User: The target is a TIGR02301 family protein from Devosiaceae: MMARLWKSLALAAMLAGLCAPAQAIDPLYQRQLERLAEIMGSLYFLQPLCTGPGEDWRAQMEELLTLDQPDDDRRQRLAGAFNQGYTAYARFHRACTPTAREALRRLLAEAEKTAREIHTRYAE

The starting nanobody is: QVQLQESGGGLVQAGGSLRLSCATSTHTISRYVMAWFRQAPGKEREFVAVLSADLGRTDYANSVKNRFTISRDNAKNTVYLQMNSLKPEDTAVYYCAAAPGFFGITNRSDFDNWGQGTQVTVSS

Predicted starting complex, target first:
Amino acid sequence: MMARLWKSLALAAMLAGLCAPAQAIDPLYQRQLERLAEIMGSLYFLQPLCTGPGEDWRAQMEELLTLDQPDDDRRQRLAGAFNQGYTAYARFHRACTPTAREALRRLLAEAEKTAREIHTRYAE
Amino acid sequence: QVQLQESGGGLVQAGGSLRLSCATSTHTISRYVMAWFRQAPGKEREFVAVLSADLGRTDYANSVKNRFTISRDNAKNTVYLQMNSLKPEDTAVYYCAAAPGFFGITNRSDFDNWGQGTQVTVSS
């Protein structure tokens, strides 16, 4: 699951060099990238809490930023989204409750869906 | 929520050096993005330097690159700004700022914890 997510992210990020003005207009996929970044931040908290060591979602976010090469404004929004996703769960969750486990499952599925949408939208 | 206290400001001649400190109320400083901003008379508060929570990643305003260094001491819960080769244009009140999260952000509006500031005056 995580390997497919990574491959989809890398492929979508390769298309980030489309000839859109980076200074004035967001790429069409910017909202999906921000949501994906937010999910990755949440997974960075929840996955170790519930399943122990797994995917390094901080490292995955770093690679996303390296491959997408966003301008300063886009980078700030992506970084902020990751930080918000992490904080949303870290503030209130101290243990892997049934609610936290369900959130983990839902967020993993949404991350895969979002990565596939980015890939489909901008790989073809 | 995090209390921040700046110190180390003062009067210094152009070409000189100064080190600012920001004491924090938390011993989990590694979970915060830490930054320095500055405000010159009649200007808006502007970004100077940021230190992300992960592995010491830093970013700097172009005007201070290669002259200023942000760092932290986790044992002392303190963030530093080493300022070298100071210019009269560096004269400002310097503010320490913090936001929860791991990836560096530079927009003033994304920081919700601020110190009271310390004056730096650079004479020619």
């Amino acid at each position: 699951m995580m390997a497919r997510l990574w491959k989809s992210l890398a492929l979508a990020a390769m298309l980030a060099g489309l000839c859109a003005p980076a200074q004035a207009i967001d790429p069409l996929y910017q909202r999906q990238l921000e949501r994906l970044a937010e999910i990755m931040g949440s997974l960075y908290f929840l996955q170790p809490l519930c399943t122990g060591p797994g995917e390094d979602w901080r490292a995955q976010m770093e690679e996303l930023l390296t491959l997408d090469q966003p301008d300063d404004d886009r980078r700030q929004r992506l970084a902020g989204a990751f930080n918000q996703g992490y904080t949303a769960y870290a503030r209130f969750h101290r243990a892997c409750t049934p609610t936290a486990r369900e959130a983990l499952r839902r967020l993993l599925a949404e991350a895969e869906k979002t990565a596939r949408e980015i890939h489909t939208r901008y790989a073809e | 929520q995090v209390q921040l206290q700046e110190s180390g400001g003062g009067l210094v001649q152009a070409g000189g050096s100064l080190r600012l400190s920001c004491a924090t109320s938390t011993h989990t400083i590694s979970r915060y993005v830490m930054a320095w901003f500055r405000q010159a008379p009649g200007k808006e508060r502007e970004f100077v330097a940021v230190l992300s929570a992960d592995l010491g990643r830093t970013d700097y305003a172009n005007s201070v690159k290669n002259r200023f260094t942000i760092s932290r001491d986790n044992a002392k819960n303190t963030v530093y700004l080493q300022m070298n080769s100071l210019k009269p244009e560096d004269t400002a009140v310097y503010y320490c700022a913090a936001a929860p999260g791991f990836f560096g952000i530079t927009n003033r509006s994304d920081f919700d914890n601020w110190g009271q500031g310390t004056q730096v005056t650079v004479s020619s």

How does it sit on the target?

Advisor: It has no reliably predicted placement. All structures and binding changes here are computed by a model that assesses predicted interfaces, not measured. Numbering runs sequentially along each chain, not by an antibody scheme. Each variant is compared with the reference, the best design so far.

User: What does mutating the binder's valine 33 to lysine do?

Advisor: Val33, in CDR1, has no contacts that can be assigned. The variant ranks lower, and it too lacks a dependable pose, so the structure offers no explanation.

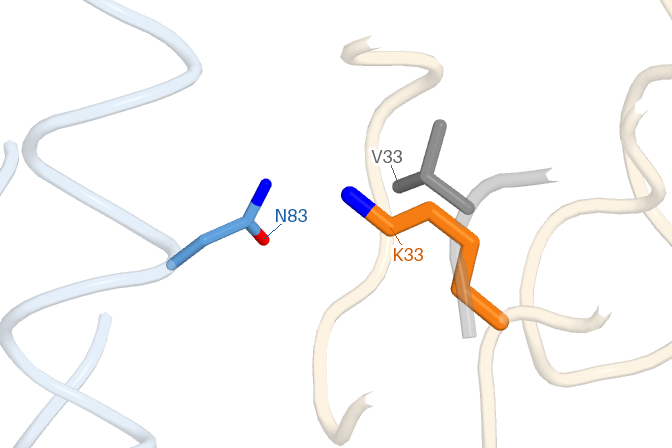
Valine 33 to lysine is shown with the old side chain gray, the new one orange and target Asn83 blue. The close-ups each come from a single predicted structure, whose polar contacts are dashed; the text goes by what most predictions agree on, which may be fewer bonds.

User: What about phenylalanine 102 to valine with asparagine 107 to serine?

Advisor: Both lie in CDR3, with no defined partners. Predicted affinity rises, and this becomes the reference. A clear pose emerges: Val102 nestles against target Tyr44, Arg58, Phe82 and Tyr86, with a backbone hydrogen bond to Asn83, while Ser107 grazes target Gln76. The smaller valine may let the loop settle against that largely aromatic patch, though neither mutation is tested alone.

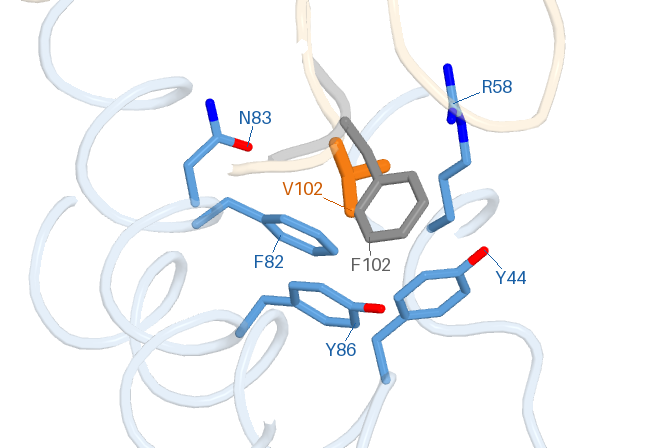
Phenylalanine 102 to valine is shown with target Tyr44, Arg58, Phe82, Asn83 and Tyr86.

User: And threonine 106 to proline?

Advisor: Thr106, in CDR3, rests against target Gln76, making both side-chain and backbone hydrogen bonds. The variant is a poorer predicted binder, with an uncertain placement. Proline has neither a hydroxyl nor a backbone NH, so it probably cannot maintain that bonding.

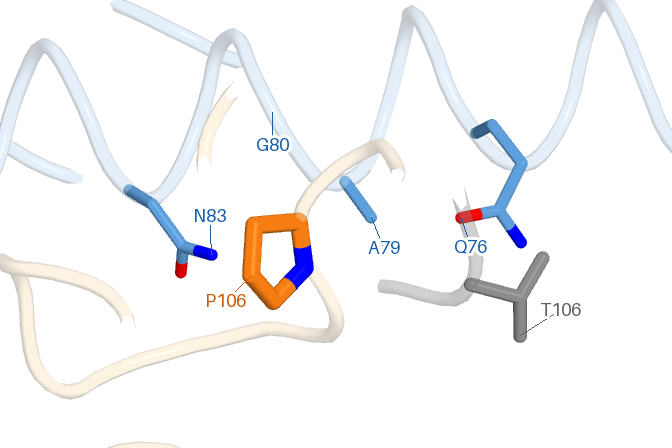
Threonine 106 to proline is laid onto the earlier pose beside target Gln76, Ala79, Gly80 and Asn83.

User: How does serine 52 to tyrosine fare?

Advisor: Ser52, in CDR2, hydrogen-bonds to target Arg58. Predicted affinity falls sharply, and no trustworthy pose remains. A bulky ring may not fit where serine's short side chain reaches the arginine.

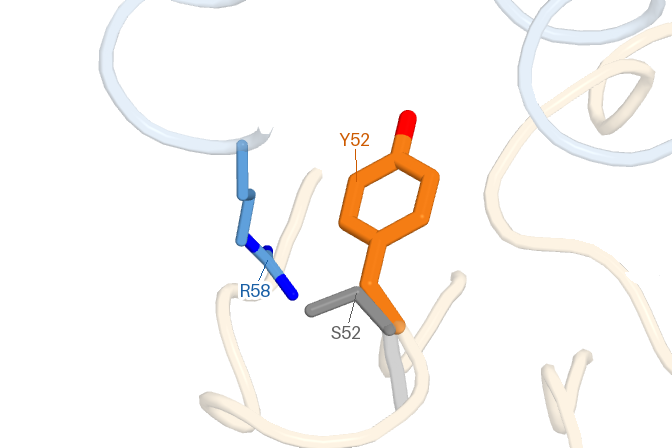
Serine 52 to tyrosine is laid onto the earlier pose beside target Arg58.

User: What of arginine 31 to asparagine with isoleucine 105 to tryptophan?

Advisor: Arg31, in CDR1, has no consistent partner, while Ile105, in CDR3, brushes target Gln76, Ala79, Gly80 and Asn83. The variant is far inferior by the score and cannot be placed reliably. Tryptophan may be too large to lie so close to the helix, although the other mutation could contribute.

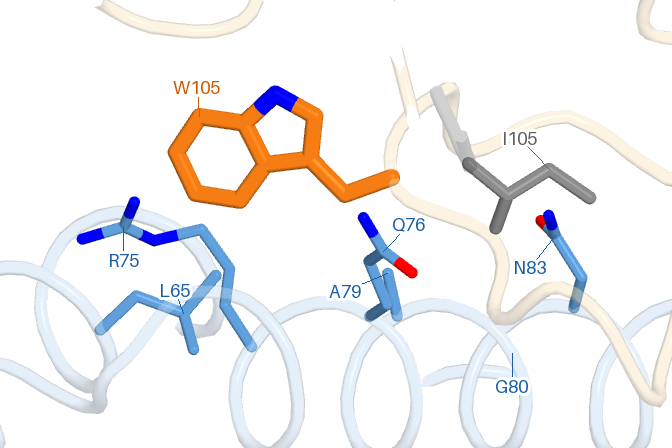
Isoleucine 105 to tryptophan is shown with target Leu65, Arg75, Gln76, Ala79, Gly80 and Asn83.

User: And valine 33 to isoleucine with phenylalanine 103 to tyrosine?

Advisor: Val33 just reaches target Asn83. Phe103, in CDR3, sits in a pocket formed by target Arg58, Met61, Glu62, Ala79 and Phe82, with a backbone hydrogen bond to Asn83. This variant is predicted to bind worse, and its pose is unresolved. Both side chains grow, so crowding at either is plausible.

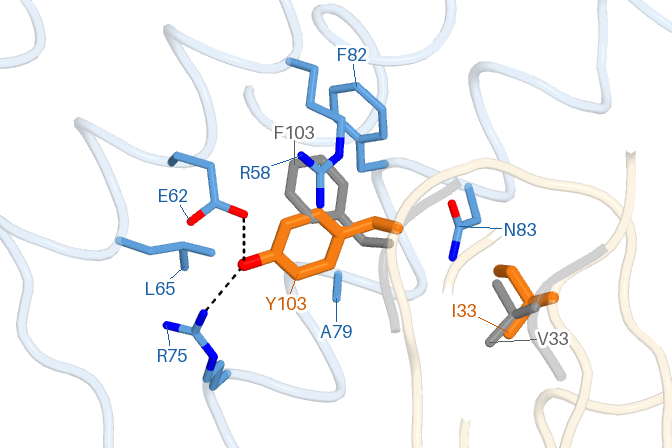
Phenylalanine 103 to tyrosine and valine 33 to isoleucine appear with target Arg58, Glu62, Phe82 and Asn83.

User: What happens with alanine 99 to leucine and aspartate 110 to glutamate?

Advisor: Neither CDR3 residue keeps in contact with the target. The variant ranks higher, and both mutations are carried forward. Leu99 now skims target Asn83, and Glu110 target Gln84. The longer side chains may extend the interface, but such faint contacts explain little.

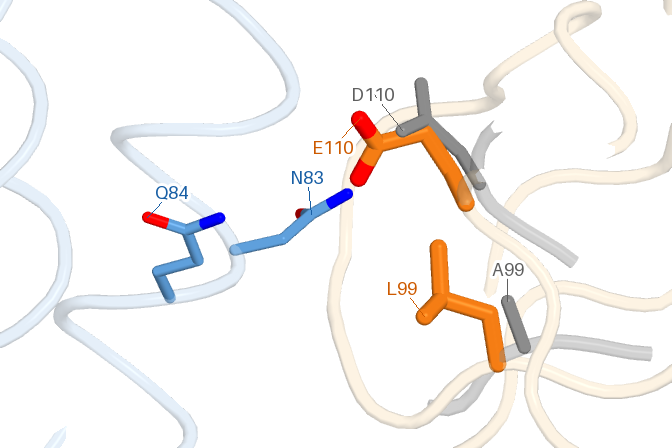
Aspartate 110 to glutamate and alanine 99 to leucine appear with target Asn83 and Gln84.

User: What about valine 33 to isoleucine with isoleucine 105 to arginine?

Advisor: Val33 lightly touches target Asn83, and Ile105 now lies against target Ala79. The result is a much poorer predicted binder with no settled pose. A long, charged arginine probably suits that small nonpolar surface badly, though Ile33 is also suspect, having appeared in another lower-ranked variant.

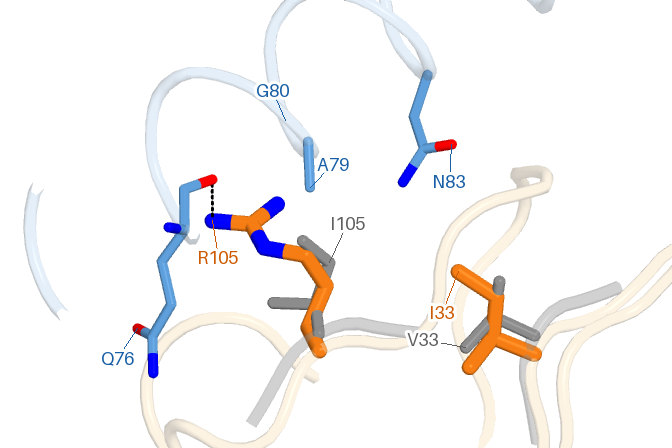
Isoleucine 105 to arginine and valine 33 to isoleucine appear with target Gln76, Ala79, Gly80 and Asn83.

User: And phenylalanine 103 to glutamine with isoleucine 105 to tryptophan?

Advisor: Phe103 fills the pocket around target Met61 and Phe82, and Ile105 covers target Ala79. The variant ranks far lower. The binder adopts a different pose, in which Trp105 takes over the pocket and the backbone bond to target Asn83, also reaching Leu65. Gln103 only grazes target Asn83 and Tyr86. The pocket seems to attract an aromatic ring, but supplying it from another position apparently does not compensate.

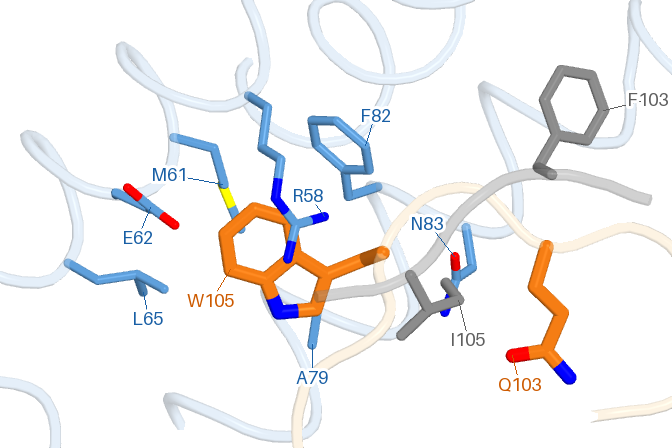
Isoleucine 105 to tryptophan and phenylalanine 103 to glutamine appear near target Met61, Leu65 and Phe82, with the old binder laid onto the new pose.

User: How about valine 33 to arginine with phenylalanine 103 to leucine?

Advisor: Val33 borders target Asn83, and Phe103 occupies its pocket. Predicted affinity falls steeply, and the placement becomes uncertain. Leucine may fill the pocket less fully than a ring, or arginine may crowd the interface; their effects cannot be separated.

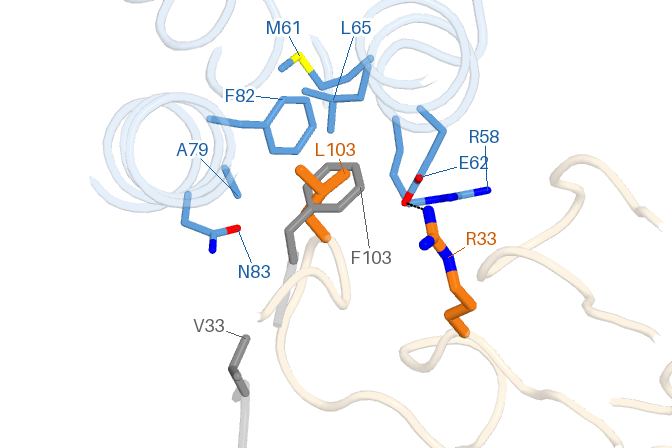
Phenylalanine 103 to leucine and valine 33 to arginine appear with target Met61, Ala79, Phe82 and Asn83.

User: What does proline 100 to leucine do?

Advisor: Pro100, in CDR3, makes a backbone hydrogen bond to target Thr87. The variant is superior by the score and becomes the reference. Leu100 keeps that bond, while binder Asp54 loses its hydrogen bond to target Tyr44. These contacts do not explain the gain; perhaps the loop relaxes without proline's rigid ring.

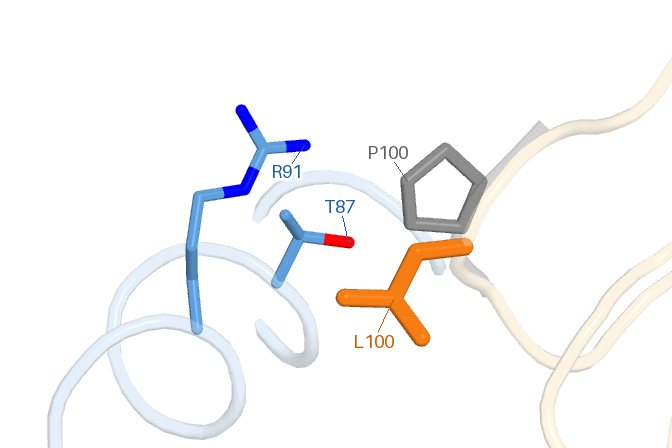
Proline 100 to leucine is shown with target Thr87 and Arg91.

User: And serine 30 to asparagine with isoleucine 105 to valine?

Advisor: Ser30, in CDR1, has no regular partner, and Ile105 rests on target Ala79. This is a better predicted binder, so both mutations stay. Asn30 likewise makes no lasting contact, and Val105 still meets target Ala79. Valine may provide the same packing with less crowding, though an indirect effect of Asn30 is possible.

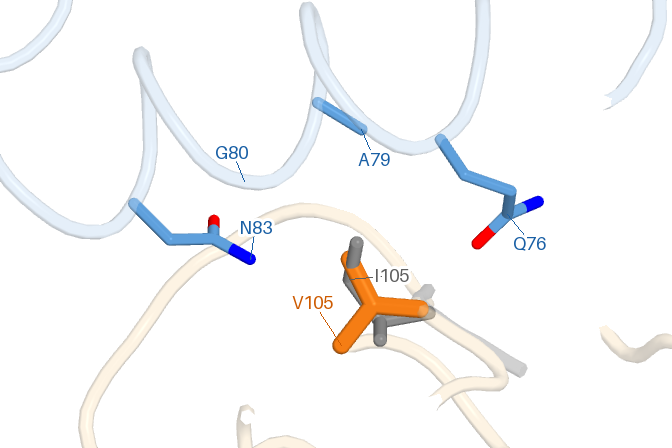
Isoleucine 105 to valine is shown with target Gln76, Ala79, Gly80 and Asn83.

User: What about valine 102 to glycine with glycine 104 to serine?

Advisor: Val102 contacts target Tyr44, Arg58, Phe82, Tyr86 and Asn83, while nearby Gly104 skims target Arg75, Gln76 and Ala79. The variant is predicted to bind much worse. Gly102 and Ser104 form backbone hydrogen bonds to target Arg58 and Arg75, respectively, and Phe103 reaches target Leu65. However, the valine's packing disappears, as do binder Leu55's contact with target Arg58 and hydrogen bonds to target Thr87 and Gln76. The new bonds probably cannot repay those losses.

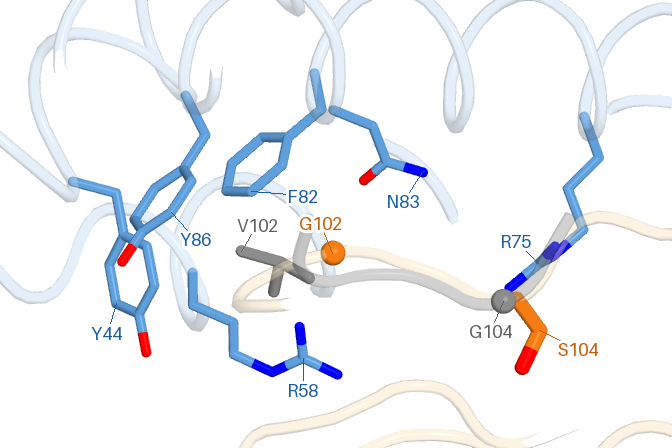
Valine 102 to glycine and glycine 104 to serine appear with target Tyr44, Arg58, Arg75, Phe82 and Tyr86.

User: And phenylalanine 103 to tyrosine with valine 105 to alanine?

Advisor: Phe103 sits in its pocket, and Val105 leans on target Ala79. By the score, the variant is greatly inferior. Tyr103 gains a hydrogen bond to target Glu62 but stops packing against Arg58. Ala105 has no stable contact, and binder Thr106 loses its hold on target Gln76. Alanine may be too short to support this stretch, or the added hydroxyl may displace it.

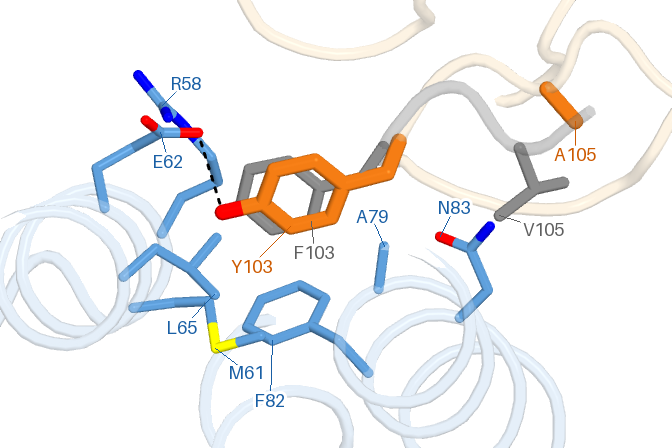
Phenylalanine 103 to tyrosine and valine 105 to alanine appear with target Arg58, Met61, Glu62, Ala79 and Phe82.

User: What follows from phenylalanine 103 to serine with aspartate 112 to glycine?

Advisor: Phe103 holds the pocket, and Asp112, in CDR3, forms a salt bridge with target Arg91. Predicted affinity falls a long way. Ser103 scarcely reaches target Ala79, the salt bridge vanishes, and the pose shifts. Val102 trades target Tyr44 for Ala79 and Val105 meets target Asp72, but binder Leu55 and Leu100 lose contacts, and binder Asp54 approaches the like-charged target Asp56. Removing both ring and charge probably unseats the loop.

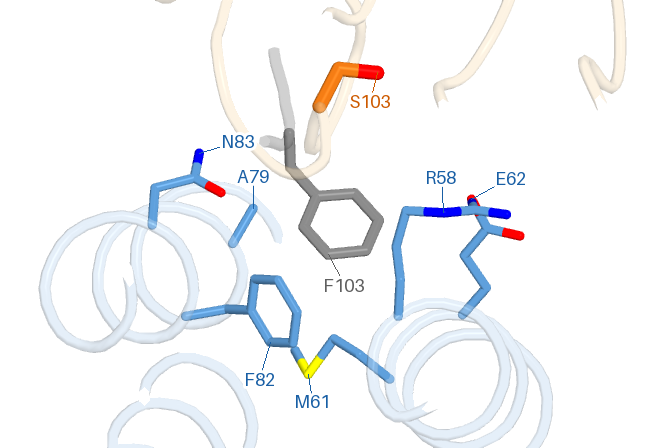
Phenylalanine 103 to serine is shown with target Arg58, Met61, Glu62, Ala79, Phe82 and Asn83.

User: How about arginine 31 to tryptophan with leucine 55 to phenylalanine?

Advisor: Arg31 now brushes target Tyr86 and Ala90, and Leu55, in CDR2, lies against target Arg58. The variant ranks much lower. Trp31 finds no consistent partner, while Phe55 still meets target Arg58. These modest contact changes leave so large a drop unexplained.

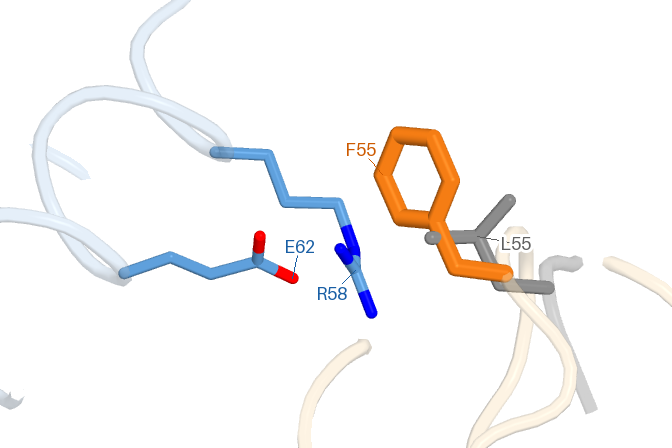
Leucine 55 to phenylalanine is shown with target Arg58 and Glu62.

User: Which design is best overall?

Advisor: The one carrying Asn30, Leu99, Leu100, Val102, Val105, Ser107 and Glu110. It ranks far higher than the start and has a confidently predicted interface.

Its sequence is: QVQLQESGGGLVQAGGSLRLSCATSTHTINRYVMAWFRQAPGKEREFVAVLSADLGRTDYANSVKNRFTISRDNAKNTVYLQMNSLKPEDTAVYYCAALLGVFGVTSRSEFDNWGQGTQVTVSS

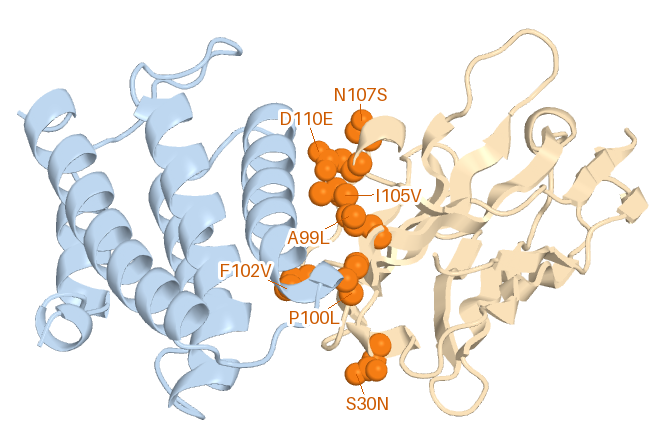
The whole final complex shows the target in pale blue, the binder in pale orange and side chains differing from the start as orange spheres.

User: What does this target want from a binder?

Advisor: The predictions favor a CDR3 that lays closely fitted nonpolar side chains against the target's helices. That means a compact valine at 102 beside target Tyr44, Phe82 and Tyr86, phenylalanine at 103 in the pocket around target Met61, and a small branched residue at 105 over target Ala79.

Polar contacts surround that core. Binder positions 102 and 103 make backbone bonds to target Asn83, Thr106 bonds to target Gln76, and Asp112 pairs with target Arg91. Leu100, preferred to proline, bonds to target Thr87 and packs against Ala90. In CDR2, Leu55 rests on target Arg58, and Arg57 forms a salt bridge with target Glu62 despite lying near the like-charged Arg58.

The predictions disfavor proline at binder position 106, tyrosine at 52 and lysine at 33. Variants that replace Phe103, otherwise enlarge Val33, strip 102 to glycine, or put tryptophan, arginine or alanine at 105 also rank lower, although that evidence comes from paired mutations.